# Side chains at the interface of a SocA-like antitoxin minibinder

The target is the antitoxin SocA-like Panacea domain-containing protein from Campylobacterales.

Target sequence: MDMTKVANVILYMLHKQVKLLNDKKLSILLFLMDYNHLKYCGKKIFGDEYIKGSRSPEPKLLSELFEIIATEEVLEDEDDRVFFIQELLDNMDIDIIERENFTELHFVEIGIDYDEDLFDDDELKTINKLVNQYKEATPRVIANDTFKIDEYRAKEKGEVII

Starting minibinder: SGRRRRFLELFAEYGRGPRTLLLRAWRFAFFFEDHPELGFDDHFRIFREEFGPLLSDDQLREILSILAE

In silico complex, binder last:
């Protein structure tokens, strides 16, 4: 997984004023970006694995990192996952919002600019298409659209989609 | 040595505040590690500016000293 690209696409989406951008919406958008880029260009952009969750596709490693952040787990200094969390915190603030039955993560700008040069033209085309399509969409709307994808439908809950 | 882990654990023991408190402490630990050119007093001033309303000066010094070991 390319965490530098993940951090920069979050910054890009915040710059573009993508609405309702929490960990749920981000997770589904990353799946769609990697699915579409894999389908049309033969490779993922970000490179996480995506599993079939209860209500939406879930990035495997990124969901683990979000759980660590949401539960405020303290990692050993030698834990390799510290590097991924540092990459996020070098680029943005993260607000932990408690809801009645779950926790949401919200991404907050701190004056760090995104770097478009991390993405090639085909990657930018894929990102821009999905950002424009889902700019105003709720996570629920986006998740419902993922149910129409044959590769998603072919899997059982907990299986790797892509 | 586990300095960052011990710093975060001790901070969590003393800290009371918003849900994001540990993430802010984590970011500070990364800043401390990335800026060896700053002395302890400069780091303490930055640490106190960020966390002073939440913790006493004695608590802040004890916690910061873990990173400086």
């Amino acid at each position: 997984m390319d965490m530098t690209k993940v951090a920069n696409v979050i910054l890009y989406m915040l710059h573009k004023q993508v609405k309702l951008l929490n960990d749920k919406k981000l997770s589904i958008l990353l799946f769609l970006m990697d699915y579409n880029h894999l389908k049309y260009c033969g490779k993922k952009i970000f490179g996480d694995e995506y599993i079939k969750g209860s209500r939406s596709p879930e990035p495997k490693l990124l969901s683990e990192l979000f759980e660590i952040i949401a539960t405020e787990e303290v990692l050993e200094d030698e834990d390799d996952r510290v590097f991924f969390i540092q990459e996020l915190l070098d680029n943005m603030d993260i607000d932990i919002i408690e809801r009645e039955n779950f926790t949401e993560l919200h991404f907050v700008e701190i004056g760090i600019d995104y770097d478009e040069d991390l993405f090639d033209d085909d990657e930018l085309k894929t990102i821009n298409k999905l950002v424009n399509q889902y700019k105003e969409a709720t996570p629920r709307v986006i998740a419902n659209d993922t149910f129409k994808i044959d590769e998603y439908r072919a899997k059982e809950k907990g299986e790797v989609i892509i | 040595s586990g300095r960052r882990r011990r710093f975060l654990e001790l901070f969590a023991e003393y800290g009371r505040g918003p849900r994001t408190l540990l993430l802010r402490a984590w970011r500070f630990a990364f800043f401390f590690e990335d800026h060896p050119e700053l002395g302890f007093d400069d780091h303490f001033r930055i640490f106190r500016e960020e966390f002073g309303p939440l913790l006493s000066d004695d608590q802040l010094r004890e916690i910061l000293s873990i990173l400086a070991e």

All structures and effects described here are computed predictions rather than measurements, and real binding may differ.

## The binder's second helix

Round 1 makes L23P and W26L in the starting design, our first reference, and the pair is predicted to be tolerated, with no clear change. In the binder's second helix, L23 lies against target I69, L89, I94 and I96, of which proline keeps only I96. Binder W26 reaches target L75, I85 and L89, while leucine keeps L89. New contacts from binder R19, T20 and R24 may offset the losses. The reference, always the best design so far, stays as it is.

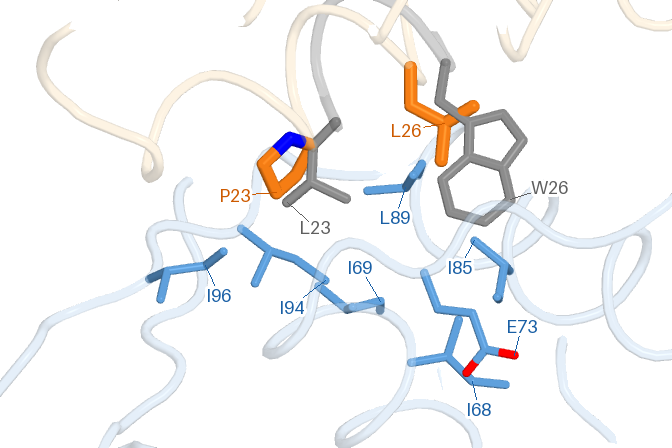
L23P and W26L near target I69, I85, L89 and I96, with old side chains gray, new ones orange and target residues blue. Only one of the repeated predictions is pictured each time, with dashes for its possible hydrogen bonds; a bond that most other predictions lack is treated as absent in the text.

Round 2, L22I with L23F, is disfavored by the calculation. Binder L22 rests against target E72, and L23 occupies the nonpolar patch around target I69. The variant cannot be placed reliably, but a phenyl ring may be too bulky for that patch.

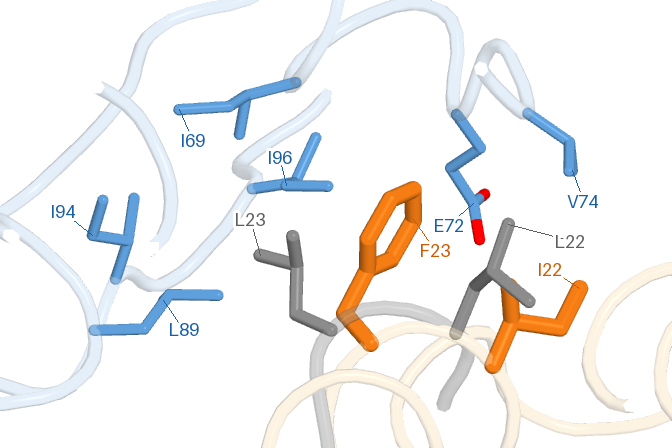
L22I and L23F overlaid on the reference pose, near target I69, E72 and L89.

In round 3, G2D and L23F are expected to reduce affinity. Binder G2, near the chain's start, only grazes target D77, and the variant's contacts are uncertain. Suspicion falls on phenylalanine again, although an aspartate near D77 could also be repelled.

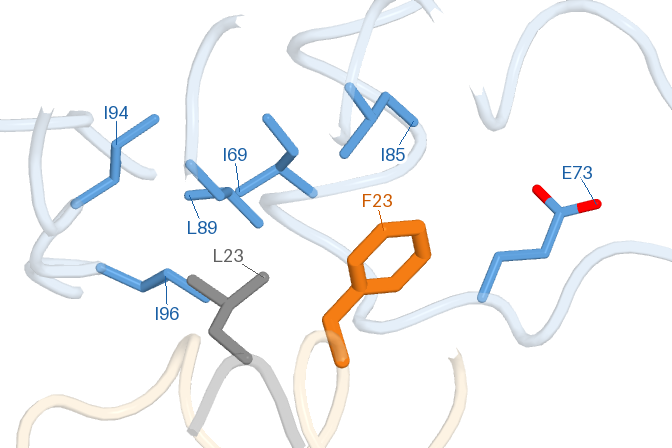
L23F among target I69, L89, I94 and I96.

The calculation favors round 4's lone substitution, W26M, which becomes the reference. Methionine keeps the contact with target L89 but gives up L75 and I85, and binder R4 loses its salt bridge to target D77. These losses do not explain the gain, though a flexible nonpolar chain may fit more easily than a rigid indole.

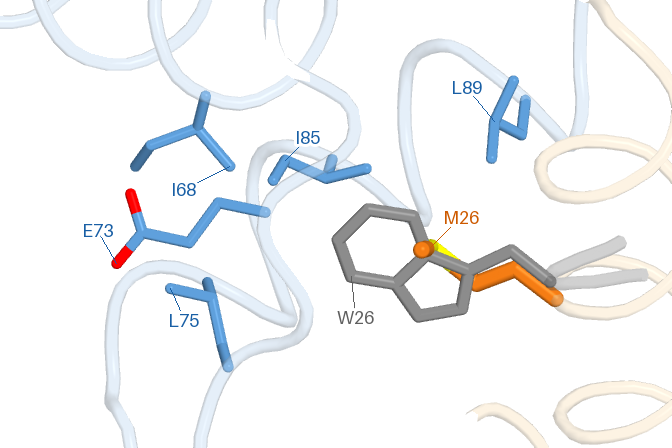
W26M beside target L75, I85 and L89.

Round 5 tries D34L, which is predicted to be severely damaging. Farther along the second helix, binder D34 hydrogen-bonds to target Q86. Leucine's side chain cannot make that bond, which may be why the variant finds no dependable binding position.

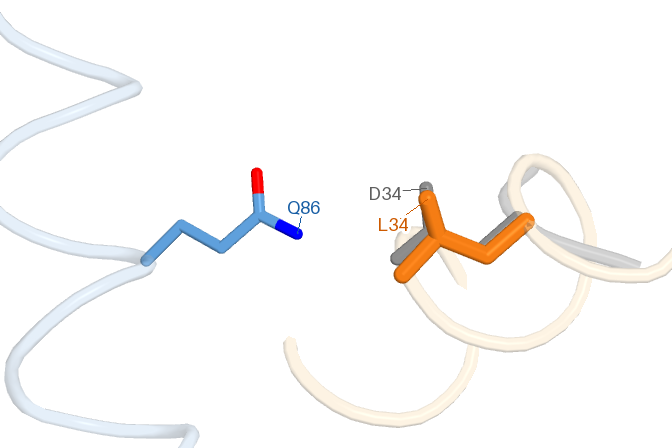
D34L overlaid on the reference pose, beside target Q86.

L22K and L54Y, in round 6, are predicted to be advantageous, and both are carried forward. Binder L22 now only brushes target E72 and V74, and lysine stays lightly in touch with E72, whose negative charge may suit it. Position 54, in the third helix, has no lasting target contact before or after. Binder T20 also trades its contact with target D95 for a hydrogen bond to the I94 backbone. Neither substitution can be credited alone.

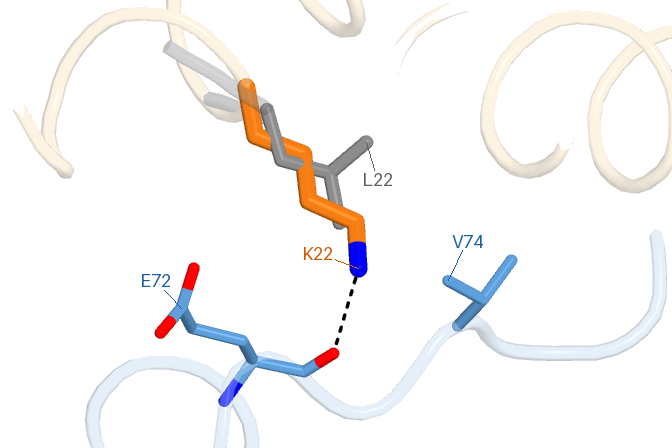
L22K near target E72 and V74.

Round 7 combines M26Y with F30M and is strongly disfavored. These positions sit a helical turn apart, with M26 against target L89 and F30 against target V82 and Q86. The new arrangement is unresolved. Restoring a ring at 26, removing one at 30, or both could spoil the fit.

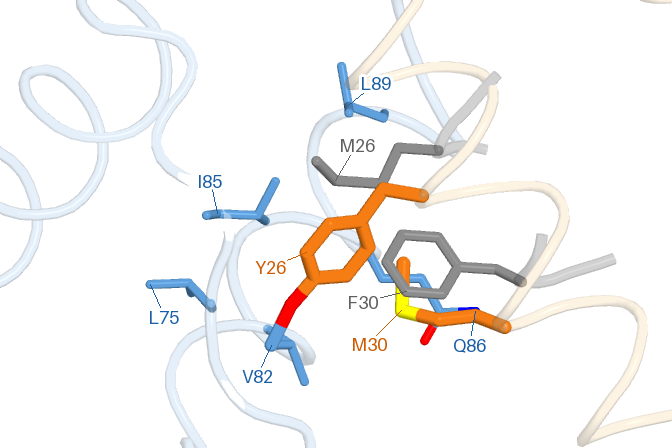
M26Y and F30M near target V82, Q86 and L89.

## The loop and the helix face around target L89 to E98

R19K and L23Q, in round 8, are expected to reduce affinity sharply. From the loop before the second helix, binder R19 forms salt bridges with target E72 and E98, hydrogen-bonds to the A70 backbone and lies along I96. Lysine only skims this area. Glutamine at 23 keeps target L89 and I94 and bonds to the I94 backbone, but loses I69 and I96, while binder T20 loses its own bond to I94. A polar amide may be a poor match for this greasy patch.

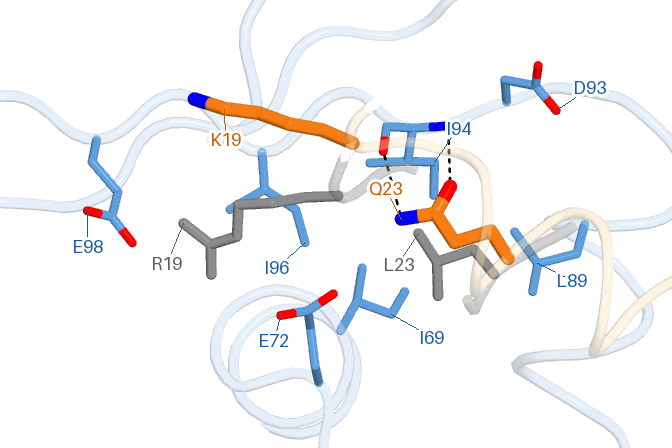
R19K and L23Q near target I69, E72, I94, I96 and E98.

Round 9 makes R27Y, and the calculation strongly disfavors it. Binder R27, in the second helix, pairs with target D93, leans on L89 and hydrogen-bonds to the backbones of L89 and M92. The tyrosine variant has no trustworthy placement, plausibly because a neutral ring cannot reproduce that charged network.

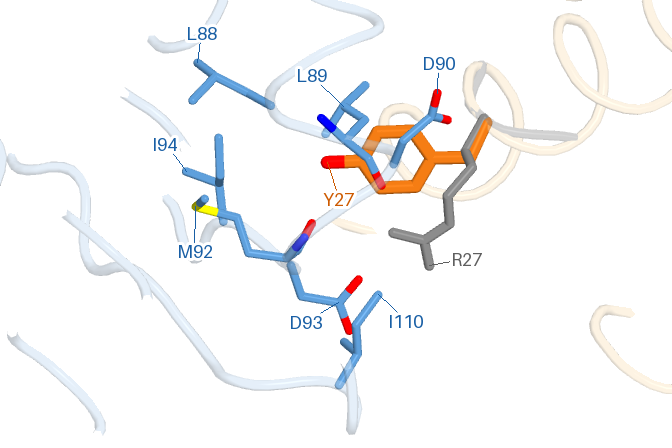
R27Y overlaid on the reference pose, near target L89, M92 and D93.

In round 10, G2Y with L23V is predicted to be very damaging. Tyrosine adds bulk where glycine just reaches target D77, and valine shortens the side chain facing target I69, L89, I94 and I96. With the new contacts unknown, the blame cannot be divided.

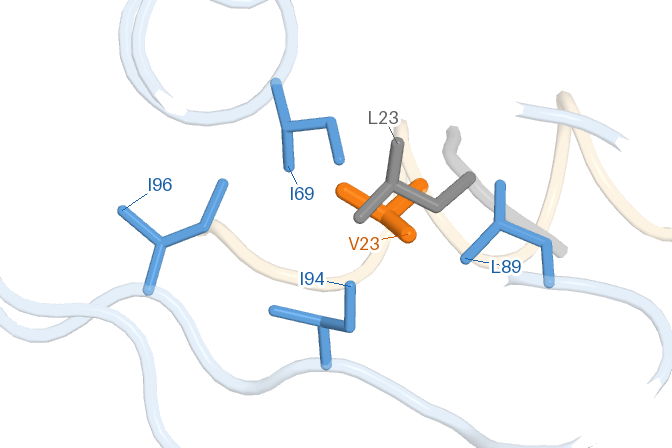
L23V among target I69, L89, I94 and I96.

R27N, alone in round 11, is expected to reduce affinity greatly. No reliable complex emerges. Asparagine can donate hydrogen bonds, but it is probably too short to replace arginine's bonds to the target backbone, and it has no charge for target D93.

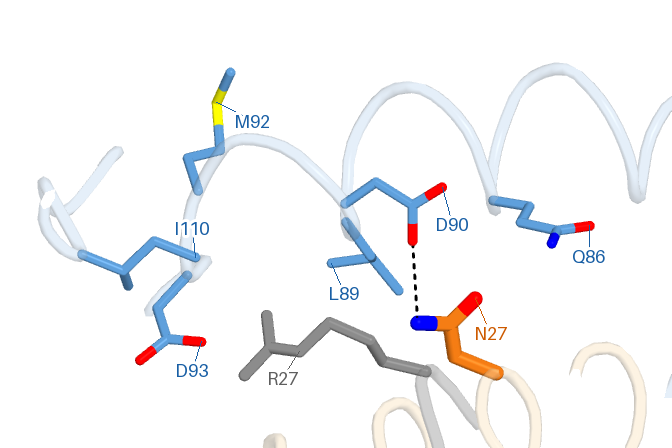
R27N near target L89, M92 and D93.

Round 12 pairs R19H with M26R and is heavily disfavored. The variant's position is uncertain, and either change could be responsible. Histidine lacks arginine's reach and steady charge toward target E72 and E98, while arginine at 26 brings a charge to where methionine meets the target's nonpolar L89.

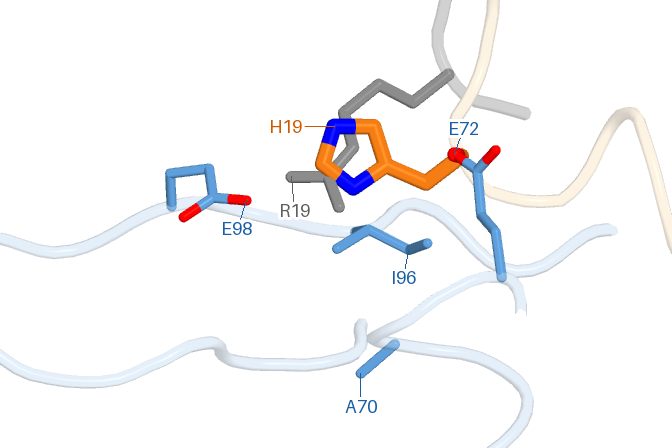
R19H near target A70, E72, I96 and E98.

The calculation also strongly disfavors round 13, R27N with F30H, and gives it no settled geometry. R27N, which removes the charge facing target D93, is already very costly alone. That leaves little to learn about setting the more polar histidine against target V82 and Q86.

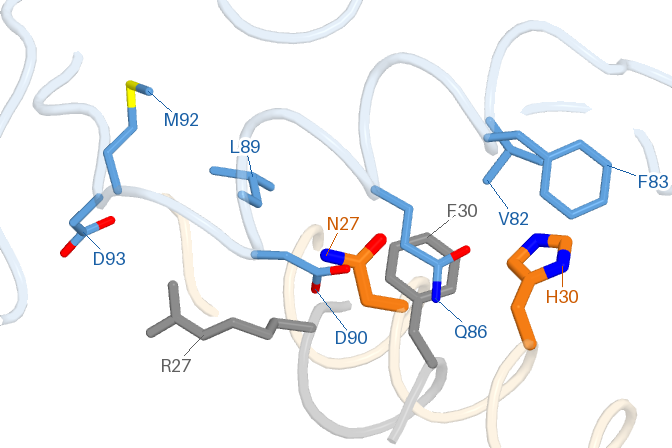
R27N and F30H near target V82, Q86, L89 and D93.

Round 14 brings R19N and R27K, together predicted to be damaging. Asparagine at 19 bonds to the target's I96 backbone but gives up the salt bridges to E72 and E98. Lysine at 27 retains target L89 and the D93 salt bridge, yet loses the bonds to the L89 and M92 backbones. Charge thus appears to preserve only part of arginine's role at 27, though the loss at 19 could also account for the result.

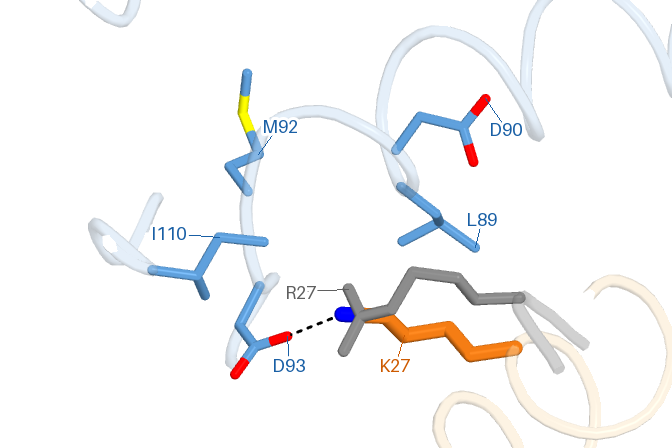
R27K near target L89, M92 and D93.

## The first helix and the patch around target V82

R4P and R5F, in round 15, are expected to reduce affinity substantially. In the binder's first helix, both arginines use their backbones to hydrogen-bond with target D77, and R5 also touches V74 and forms a salt bridge with E76. The variant cannot be docked with any certainty. Proline removes a backbone donor and both changes remove positive charge, probably a poor combination for this acidic target loop.

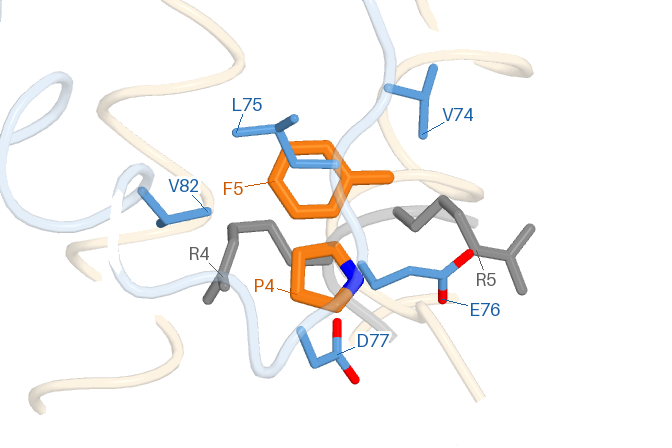
R4P and R5F beside target V74, E76 and D77.

Round 16, R27V with F30Y, is predicted to be highly damaging, and its contacts are unresolved. Valine cannot supply arginine's salt bridge to target D93 or its bonds to the target backbone. That may be explanation enough, so the effect of a hydroxyl near target V82 and Q86 remains open.

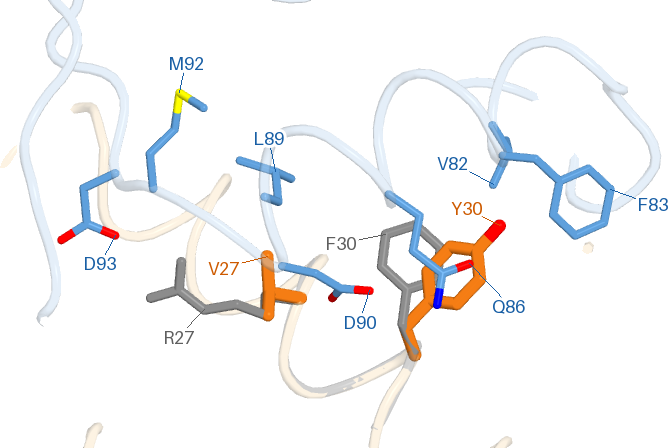
R27V and F30Y overlaid on the reference pose, near target V82, Q86 and D93.

## The loop beside target E72

In round 17, G15A and T20G are expected to enhance affinity, and the pair enters the reference. Binder loop position 15 makes no persistent target contact in either form. T20 bonds to the target's I94 backbone, whereas glycine bonds through its own backbone to target E72. The backbone of binder K22 now does likewise, while L23 loses target I94 and binder D34 comes near the like-charged target D90. The loop may be settling more comfortably around E72, although neither change is tested alone.

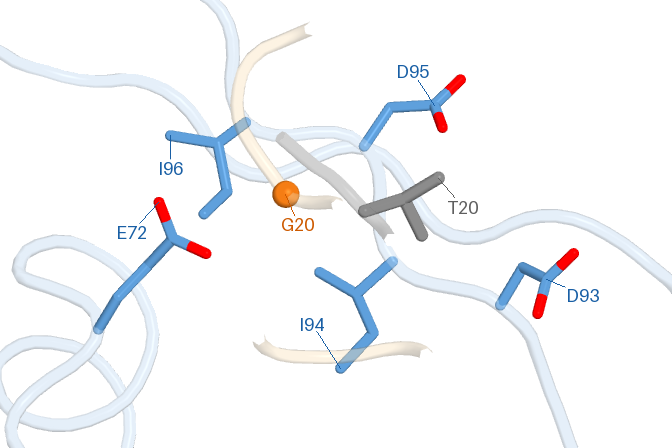
T20G near target E72, I94 and D95.

Round 18 combines R19K with L23V and is favored by the calculation, making it the new reference. Lysine keeps target I96 and the E98 salt bridge but releases A70 and E72. At 23, leucine touches target I69 and I96 and bonds through its backbone to E72, while valine sits against I69 and L89. Binder R24 gains a salt bridge to target D93, and R27 reaches target I110. Both substitutions belong to strongly disfavored pairs in earlier rounds, so their effect seems to depend on their partners or on the altered loop.

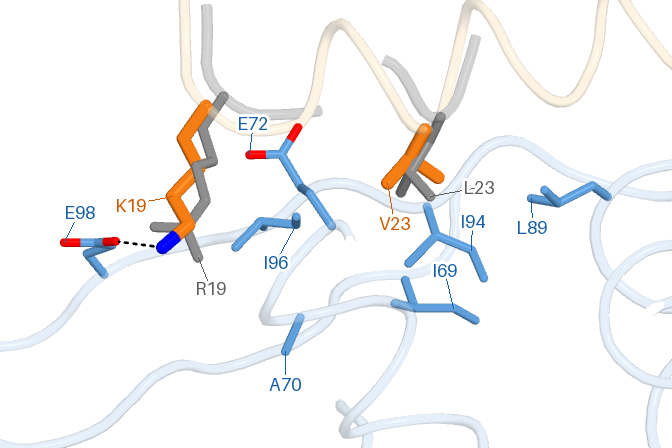
R19K and L23V near target I69, L89, I96 and E98.

## The interface as a whole

The best design comes from round 18 and is strongly favored over the start, with a confidently predicted interface. It carries G15A, R19K, T20G, L22K, L23V, W26M and L54Y.

Final minibinder: SGRRRRFLELFAEYARGPKGLKVRAMRFAFFFEDHPELGFDDHFRIFREEFGPYLSDDQLREILSILAE

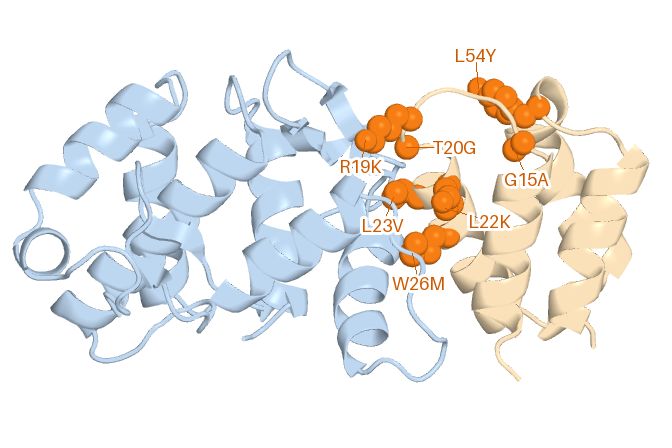
The final complex, with the target pale blue, the binder pale orange and side chains that differ from the start as orange spheres.

The predictions favor a nonpolar stripe along the binder's second helix, edged with positive charge. V23, M26 and F30 together cover target I69, L89, V82 and Q86. Position 23 suits leucine or, in the right setting, valine, and methionine is preferred to tryptophan at 26. Phenylalanine is the safest choice at 30, though it is never varied alone.

Among polar positions, the clearest preferences are arginine at 27, facing target D93, and aspartate over leucine at 34, facing target Q86. The favored designs also keep a positive side chain at 19 for target E98, and R4 and R5 against the target's E76 and D77. The best of them offer the backbones of G20 and K22 to target E72.

The predictions argue against neutral replacements at 27 and leucine at 34. On the weaker evidence of paired changes, they also discourage phenylalanine or glutamine at 23, tyrosine or arginine at 26, and removing positive charge from position 19 or from positions 4 and 5.